The binder covers a patch of β-sheet on a DUF3168 domain-containing protein from Vibrio, together with two neighbouring loops. The sheet presents phenylalanine and threonine side chains and a strand whose backbone is available for hydrogen bonding. One loop is largely hydrophobic, while the other mixes acidic and nonpolar residues.

Target sequence: MALTLVHDKFKALLDTTTGGSAYPVYIPRNASYPAYAFAQDALSRDIDSRLRVTSISTHSFTVFVAHEEYAQCHAAAQALLNKLDQHSDSDFALVLVEDCQDGFDPDMMVYTKTLTITMKHKEQ

Starting design, a minibinder of 66 residues: MSEEELKARARRRLEAELRRRGLDPSQARWYVDVAEDPDGELYAAAVAVLPGPLPRLFRARVPVDQ

Computed backbone of the complex, before any changes:
């Protein structure tokens, strides 16, 4: 199993959660808002088990939320946080929203929220 | 052209743009990946988030978005 499988599973979770189709990395100029994008940050194995190999890996994703109005961007990010934080299912032992940071895209003139999301993926 | 070369091009495009604006690319947190647009065409995209009281998000892709 590779980073591609976790990537696809997270996209599916995100799309189900938002009811739409999140963009990989780049929100196009003609997007309808709220708009969502995601990127995979890193892969690491759980080393807190010390000298044990585990069948669970830790992955980090970043989700970008964008909207022309701050309040709507905030509401979209809050809805994501409410649904994703502490989520678990057959693919993910635990999903956590670690951080949510305000931002602004000066080229698109849109407000952003950048969510840092970690998860424990059940390896086969 | 490999996916890794596409990603490098997208990152270099955005780095050049940041420098043109007087910003330091080494200060940014970077996200780079390859994707397909709605027409099925392959592209690479980069996002750079510059730190600050209100972080600024910049982005670029290759091939260039219309």
């Amino acid at each position: 199993m590779a980073l591609t499988l976790v990537h696809d599973k997270f996209k599916a979770l995100l799309d189900t959660t938002t009811g739409g189709s999140a963009y990989p990395v780049y929100i196009p100029r003609n997007a309808s808002y709220p708009a969502y994008a995601f990127a995979q940050d890193a892969l690491s194995r759980d080393i807190d088990s010390r000298l044990r190999v585990t069948s669970i890996s830790t992955h980090s994703f970043t989700v970008f939320v964008a909207h022309e109005e701050y309040a709507q961007c905030h509401a979209a990010a809050q809805a994501l946080l409410n649904k994703l934080d502490q989520h678990s299912d057959s693919d993910f032992a635990l999903v956590l929203v670690e951080d949510c940071q305000d931002g602004f895209d000066p080229d698109m003139m849109v407000y952003t929220k950048t969510l840092t999301i970690t998860m424990k993926h059940k390896e086969q | 052209m490999s996916e890794e070369e596409l990603k490098a091009r997208a990152r270099r495009r955005l780095e050049a743009e940041l420098r043109r604006r007087g910003l330091d690319p080494s200060q940014a947190r970077w996200y780079v990946d390859v994707a397909e647009d709605p027409d099925g065409e392959l592209y690479a995209a980069a996002v750079a988030v510059l730190p600050g009281p209100l972080p600024r998000l910049f982005r670029a892709r290759v091939p260039v978005d219309q």

The binder meets this surface mainly through three strands and a loop. Its Y31, V47 and L57 gather around target F64, its A45, R59 and R61 lie against target Y26, and its backbone pairs with that of target F104. All structures and binding changes described here are computed predictions, not experimental observations. Each candidate is made from, and compared with, the best design so far, called the working design.

The first candidate carries R29T, in the binder's first strand, where the arginine only grazes target D41, T62 and T116. Predicted binding is weaker, and the candidate cannot be placed on the target with confidence. Such marginal contacts do not explain the loss. R29 stays.

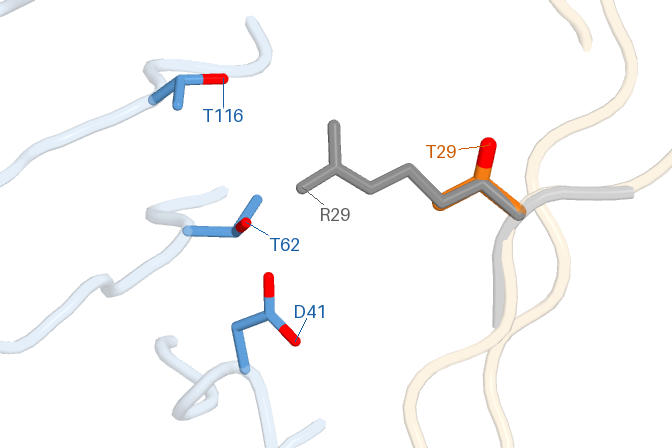
R29T is shown with the old side chain in gray, the new one in orange, and target D41, T62 and T116 in blue. In every panel, a dashed line is a polar contact in that particular model; the text counts only contacts that most of the models share.

P55V alters the loop leading into the third strand. The proline rests against target Q101 and makes a backbone hydrogen bond with target F104. This candidate scores far below the working design and has no reliable bound arrangement. Proline restricts backbone rotation, so it may hold the loop in a shape suited to pairing with the target.

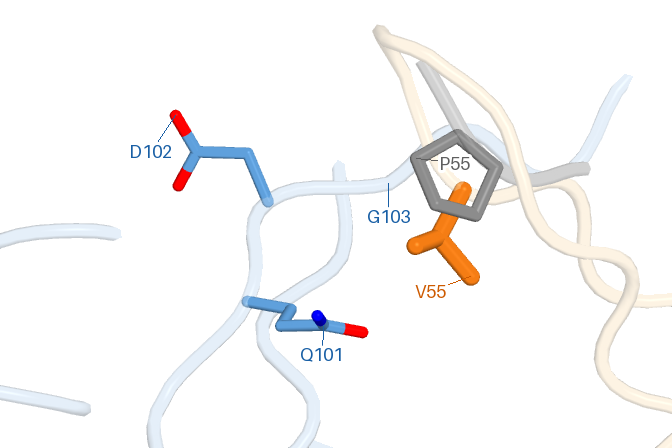
P55V is shown beside target Q101, D102 and G103.

R21Y/A35S/A45L combines three substitutions. R21, in the helix, forms a salt bridge with target D107; A35, in the first strand, touches target P24; and A45, in the second, lies against target V25 and Y26. The modelled interface deteriorates sharply, leaving the binder's position uncertain. Loss of the charge pair, a hydroxyl beside a nonpolar ring and crowding by leucine are all plausible causes that cannot be separated here.

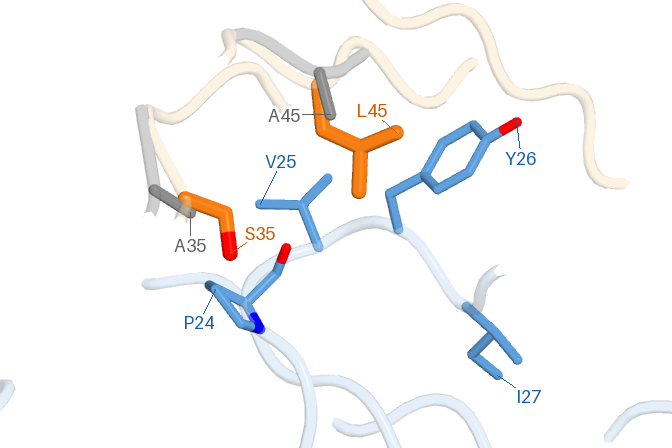
A45L and A35S are overlaid on the working design's pose, near target P24, V25, Y26 and I27.

In A45Y/V47A/R61D, the same A45 changes along with its strand neighbour V47, which contacts target V25 and F64, and the third-strand R61, which leans on target Y26. Predicted binding is greatly reduced, and no dependable complex emerges. Tyrosine may be too large for the alanine's place, while the two shorter side chains would offer the target less nonpolar surface.

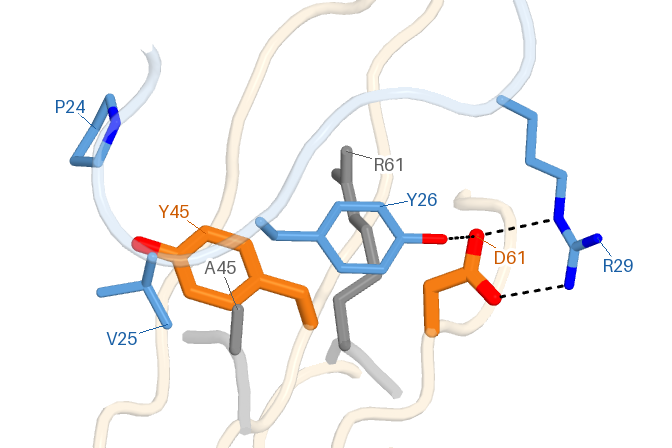
A45Y and R61D appear with target P24, V25, Y26 and R29.

L54A shortens a loop residue that lies across target D102, G103 and F104. The candidate scores below the working design, with no clear placement on the target. A methyl group probably cannot cover this stretch of strand as leucine does, so L54 is retained.

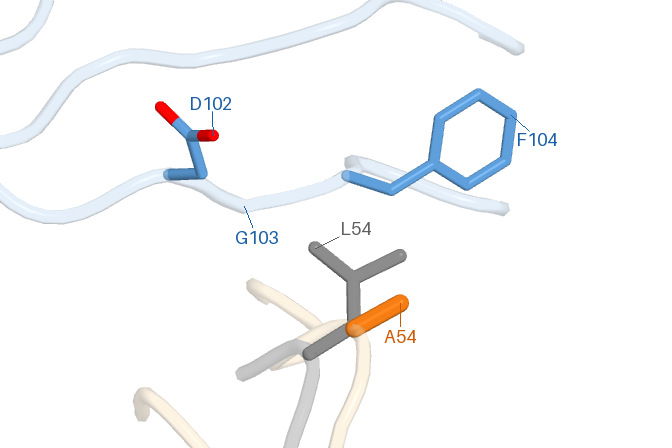
L54A is drawn against target D102, G103 and F104.

D33L/F58M replaces a first-strand aspartate touching target V25 and a third-strand phenylalanine touching target P106. Predicted binding is much weaker, and the new contacts cannot be assigned with confidence. Aromatic rings stack well on proline, an interaction methionine may not reproduce, but the loss of the aspartate could matter as much. The starting sequence remains the working design.

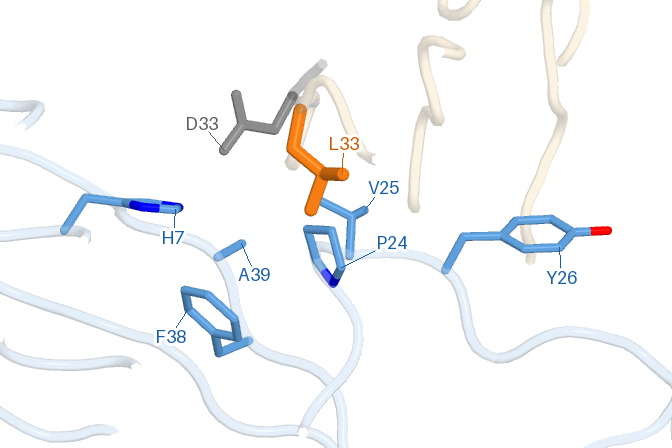
D33L is superimposed on the working design's pose, among target H7, P24, V25, Y26, F38 and A39.

V49I/R56L/R59Q spans the second and third strands. V49 only brushes target F64, and R56 is similarly marginal at target F104. R59 hydrogen-bonds to target Y26, contacts Y26 and M108 and forms a salt bridge with target D105, but it also sits near the positive charge of target R29. The modelled interface improves greatly, and this candidate becomes the working design.

I49 now reaches target T114, L56 settles against target F104, and Q59 keeps contact with target Y26 while hydrogen-bonding to the backbone of target I27. Binder Y31 and D33 lose their contacts with target D41 and V25, respectively. Fuller nonpolar packing and relief of charge repulsion may outweigh the lost salt bridge, although no single substitution can be given the credit.

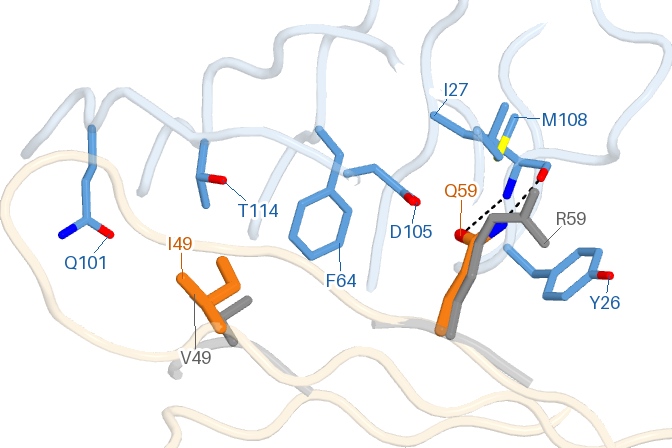
R59Q and V49I are shown with target Y26, I27, F64, Q101, D105, M108 and T114.

E3A/Y31V pairs a helix position that has no lasting target contact with a first-strand tyrosine lying on target T62 and F64. Predicted binding is stronger, and both substitutions are carried forward. V31 keeps those two partners, A3 still has none, and binder R29 gains a hydrogen bond to target T116. A compact, strand-favoring valine may let the sheets fit together better, though alanine could also contribute by stabilizing the helix.

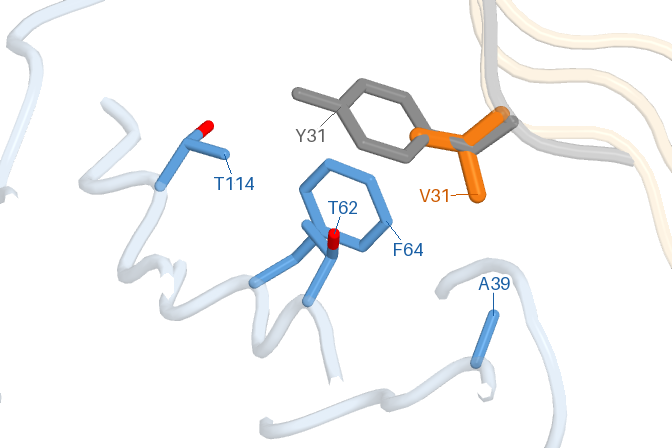
Y31V appears beside target A39, T62, F64 and T114.

E36R/A45K/L57G makes a change in each strand. E36 has no persistent partner, and A45 faces target V25 and Y26. L57 contacts target F64, D105 and T112 and shares a backbone hydrogen bond with target F104. The result scores far below the working design and lacks a trustworthy bound position. Glycine removes a central hydrophobic side chain and may loosen the paired strand, while lysine brings bulk and charge to a largely nonpolar site. Either could account for the loss, and a role for E36R is not excluded.

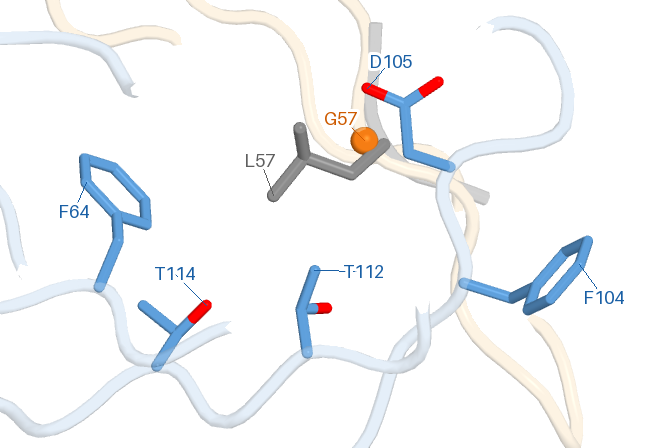
L57G is laid onto the working design's pose, with target F64, F104, D105, T112 and T114.

I49K acts alone on the second-strand isoleucine that meets target T114. Predicted binding is severely reduced, with no well-defined complex. Valine and isoleucine are both accommodated here, which suggests that the site suits a β-branched nonpolar residue and cannot repay the cost of partly burying a charge.

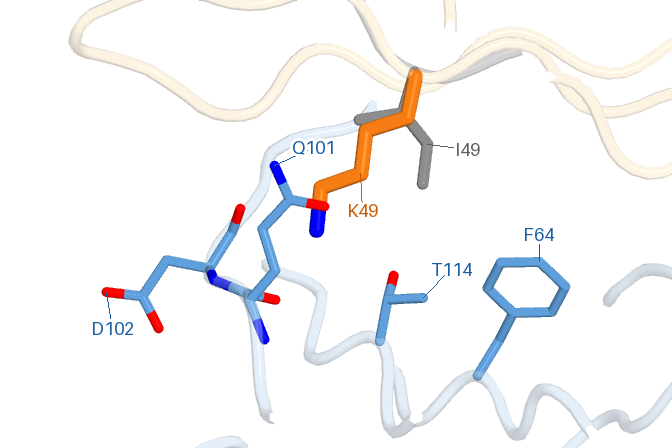
I49K is overlaid on the working design's pose, near target F64, Q101, D102 and T114.

P55I/L56M/L57F changes consecutive residues along the paired segment. In the working design, P55 touches target D102, L56 covers target F104, and L57 sits among target F64, D105 and T112. The modelled interface deteriorates, and the candidate is set aside. The backbone hydrogen bonds survive, F57 keeps the leucine's partners, I55 contacts target D102 and G103, and binder Q59 gains contact with target I27. However, M56 only skims target F104, and binder L54 loses target G103. Looser packing at those two places may be responsible.

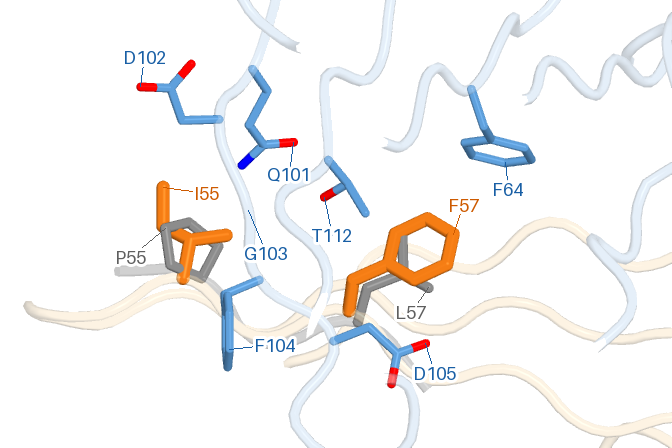
L57F and P55I are drawn with target F64, Q101 through D105, and T112.

Y43F removes the hydroxyl from a second-strand tyrosine that hydrogen-bonds to the backbone of target P24 and rests on target Y26. Predicted binding is improved, and F43 joins the working design. Its ring lies against both P24 and Y26 of the target. A hydrogen bond at an interface must compensate for those given up with water, and here a purely nonpolar contact appears to be the better exchange.

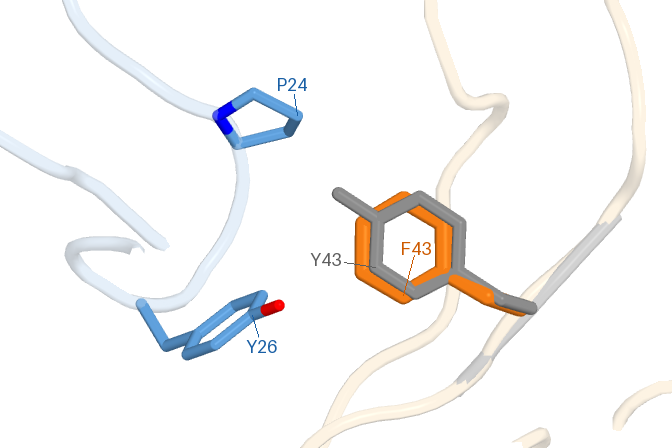
Y43F is shown next to target P24 and Y26.

M1P/A45G alters the binder's first residue, which makes no regular contact, and the alanine against target V25 and Y26. Predicted binding is essentially unchanged, so neither substitution is kept. P1 likewise has no steady partner, and G45 retains only faint contact with the two target residues.

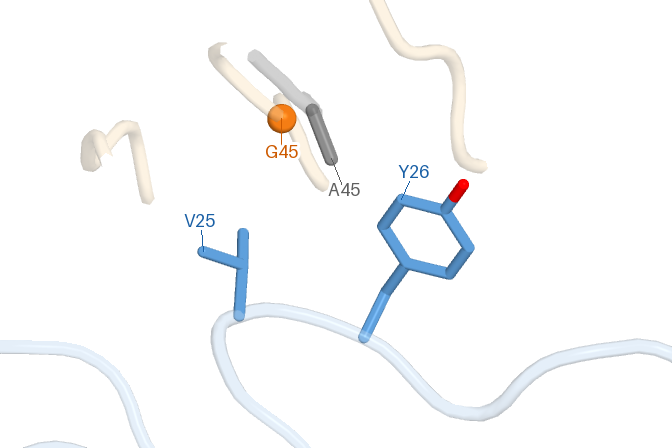
A45G, from the M1P/A45G candidate, appears with target V25 and Y26.

A45G by itself isolates the methyl group facing target V25 and Y26. It scores about level with the working design, which keeps its alanine. Glycine again makes only light contact, and binder F43 loses touch with target Y26. The methyl group seems to contribute little. Small size may matter more, although leucine, tyrosine and lysine appear here only alongside other substitutions.

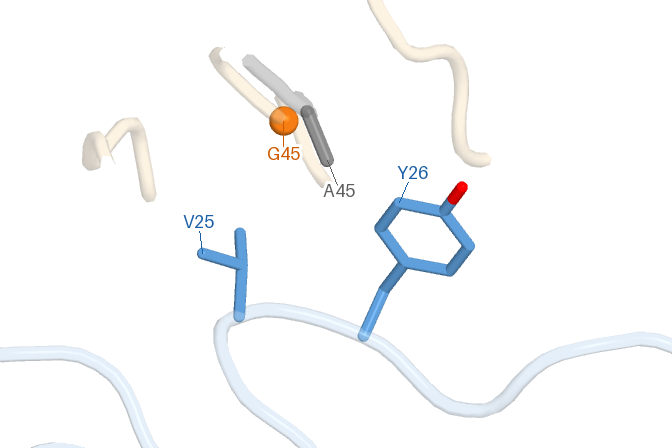
The single substitution A45G is drawn beside target V25 and Y26.

E36Y/A45G/Q59R combines that glycine with changes to E36, now just within reach of target P24, and Q59, which contacts target Y26 and the backbone of I27. The modelled interface neither improves nor deteriorates appreciably, and the working design stands. R59 keeps the glutamine's interactions and recovers its hydrogen bond to target Y26, its contact with M108 and its salt bridge with D105. Y36 grazes target M1 and P24, and G45 grazes target V25. Binder D33 gains a hydrogen bond to target H7, while F43 loses target Y26. The added polar contacts bring no net benefit in this combination, yet arginine is tolerated, which cautions against attributing the earlier large gain to R59Q alone.

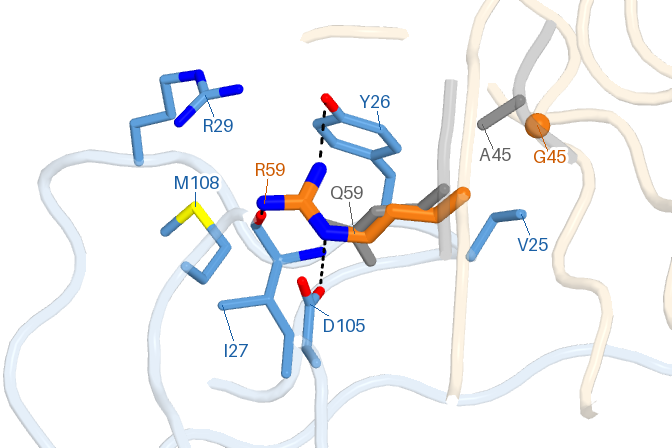
Q59R and A45G are shown among target V25, Y26, I27, R29, D105 and M108.

V47L lengthens a second-strand side chain that sits on target F64. Predicted binding is weaker, and valine stays. Leucine keeps that contact and also reaches target V25, but binder F43 no longer meets target P24. The larger residue probably gains its extra contact by disturbing the fit nearby.

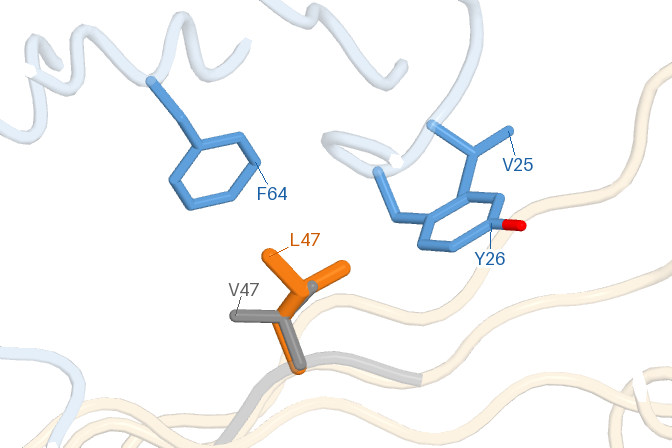
V47L appears with target V25, Y26 and F64.

The best design overall carries E3A/Y31V/Y43F/V49I/R56L/R59Q. It scores far above the starting design, and its interface is predicted with confidence.

Final sequence: MSAEELKARARRRLEAELRRRGLDPSQARWVVDVAEDPDGELFAAAVAILPGPLPLLFQARVPVDQ

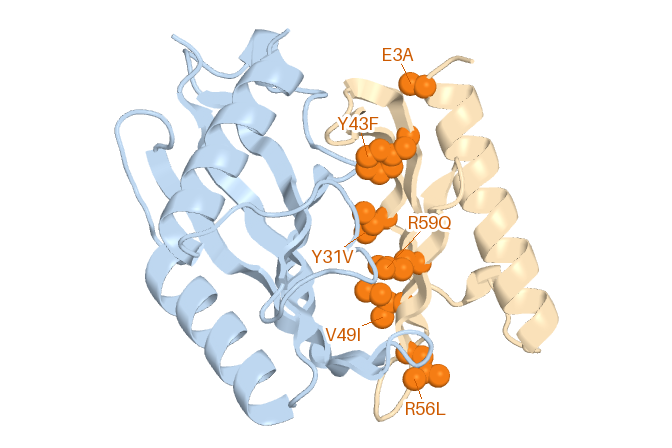
The whole final complex shows the target in pale blue and the binder in pale orange, with side chains that differ from the start as orange spheres.

Against this target, the predictions favor a binder that pairs its backbone with target F104 and surrounds that pairing with closely fitted nonpolar side chains. Binder P55 and L57 supply the backbone hydrogen bonds, L54 and L56 cover target F104, and F58 rests on target P106. Over target T62, F64 and T114, the preferred residues are β-branched and hydrophobic, as in binder V31, V47 and I49. At the target loop from P24 to I27, the predictions favor phenylalanine at binder position 43 and accept alanine or glycine at 45 and glutamine or, in the combination tried, arginine at 59. Polar contacts complete the modelled interface, linking binder R21 to target D107, binder R29 to target Q101 and T116, and binder R61 and D65 to target Y26.

The clearest changes to avoid in the binder, each predicted to weaken binding on its own, are lysine at 49, valine at 55, leucine at 47, alanine at 54 and threonine at 29. Large residues at 45 and glycine at 57 also look unfavorable, though that evidence comes only from combined substitutions.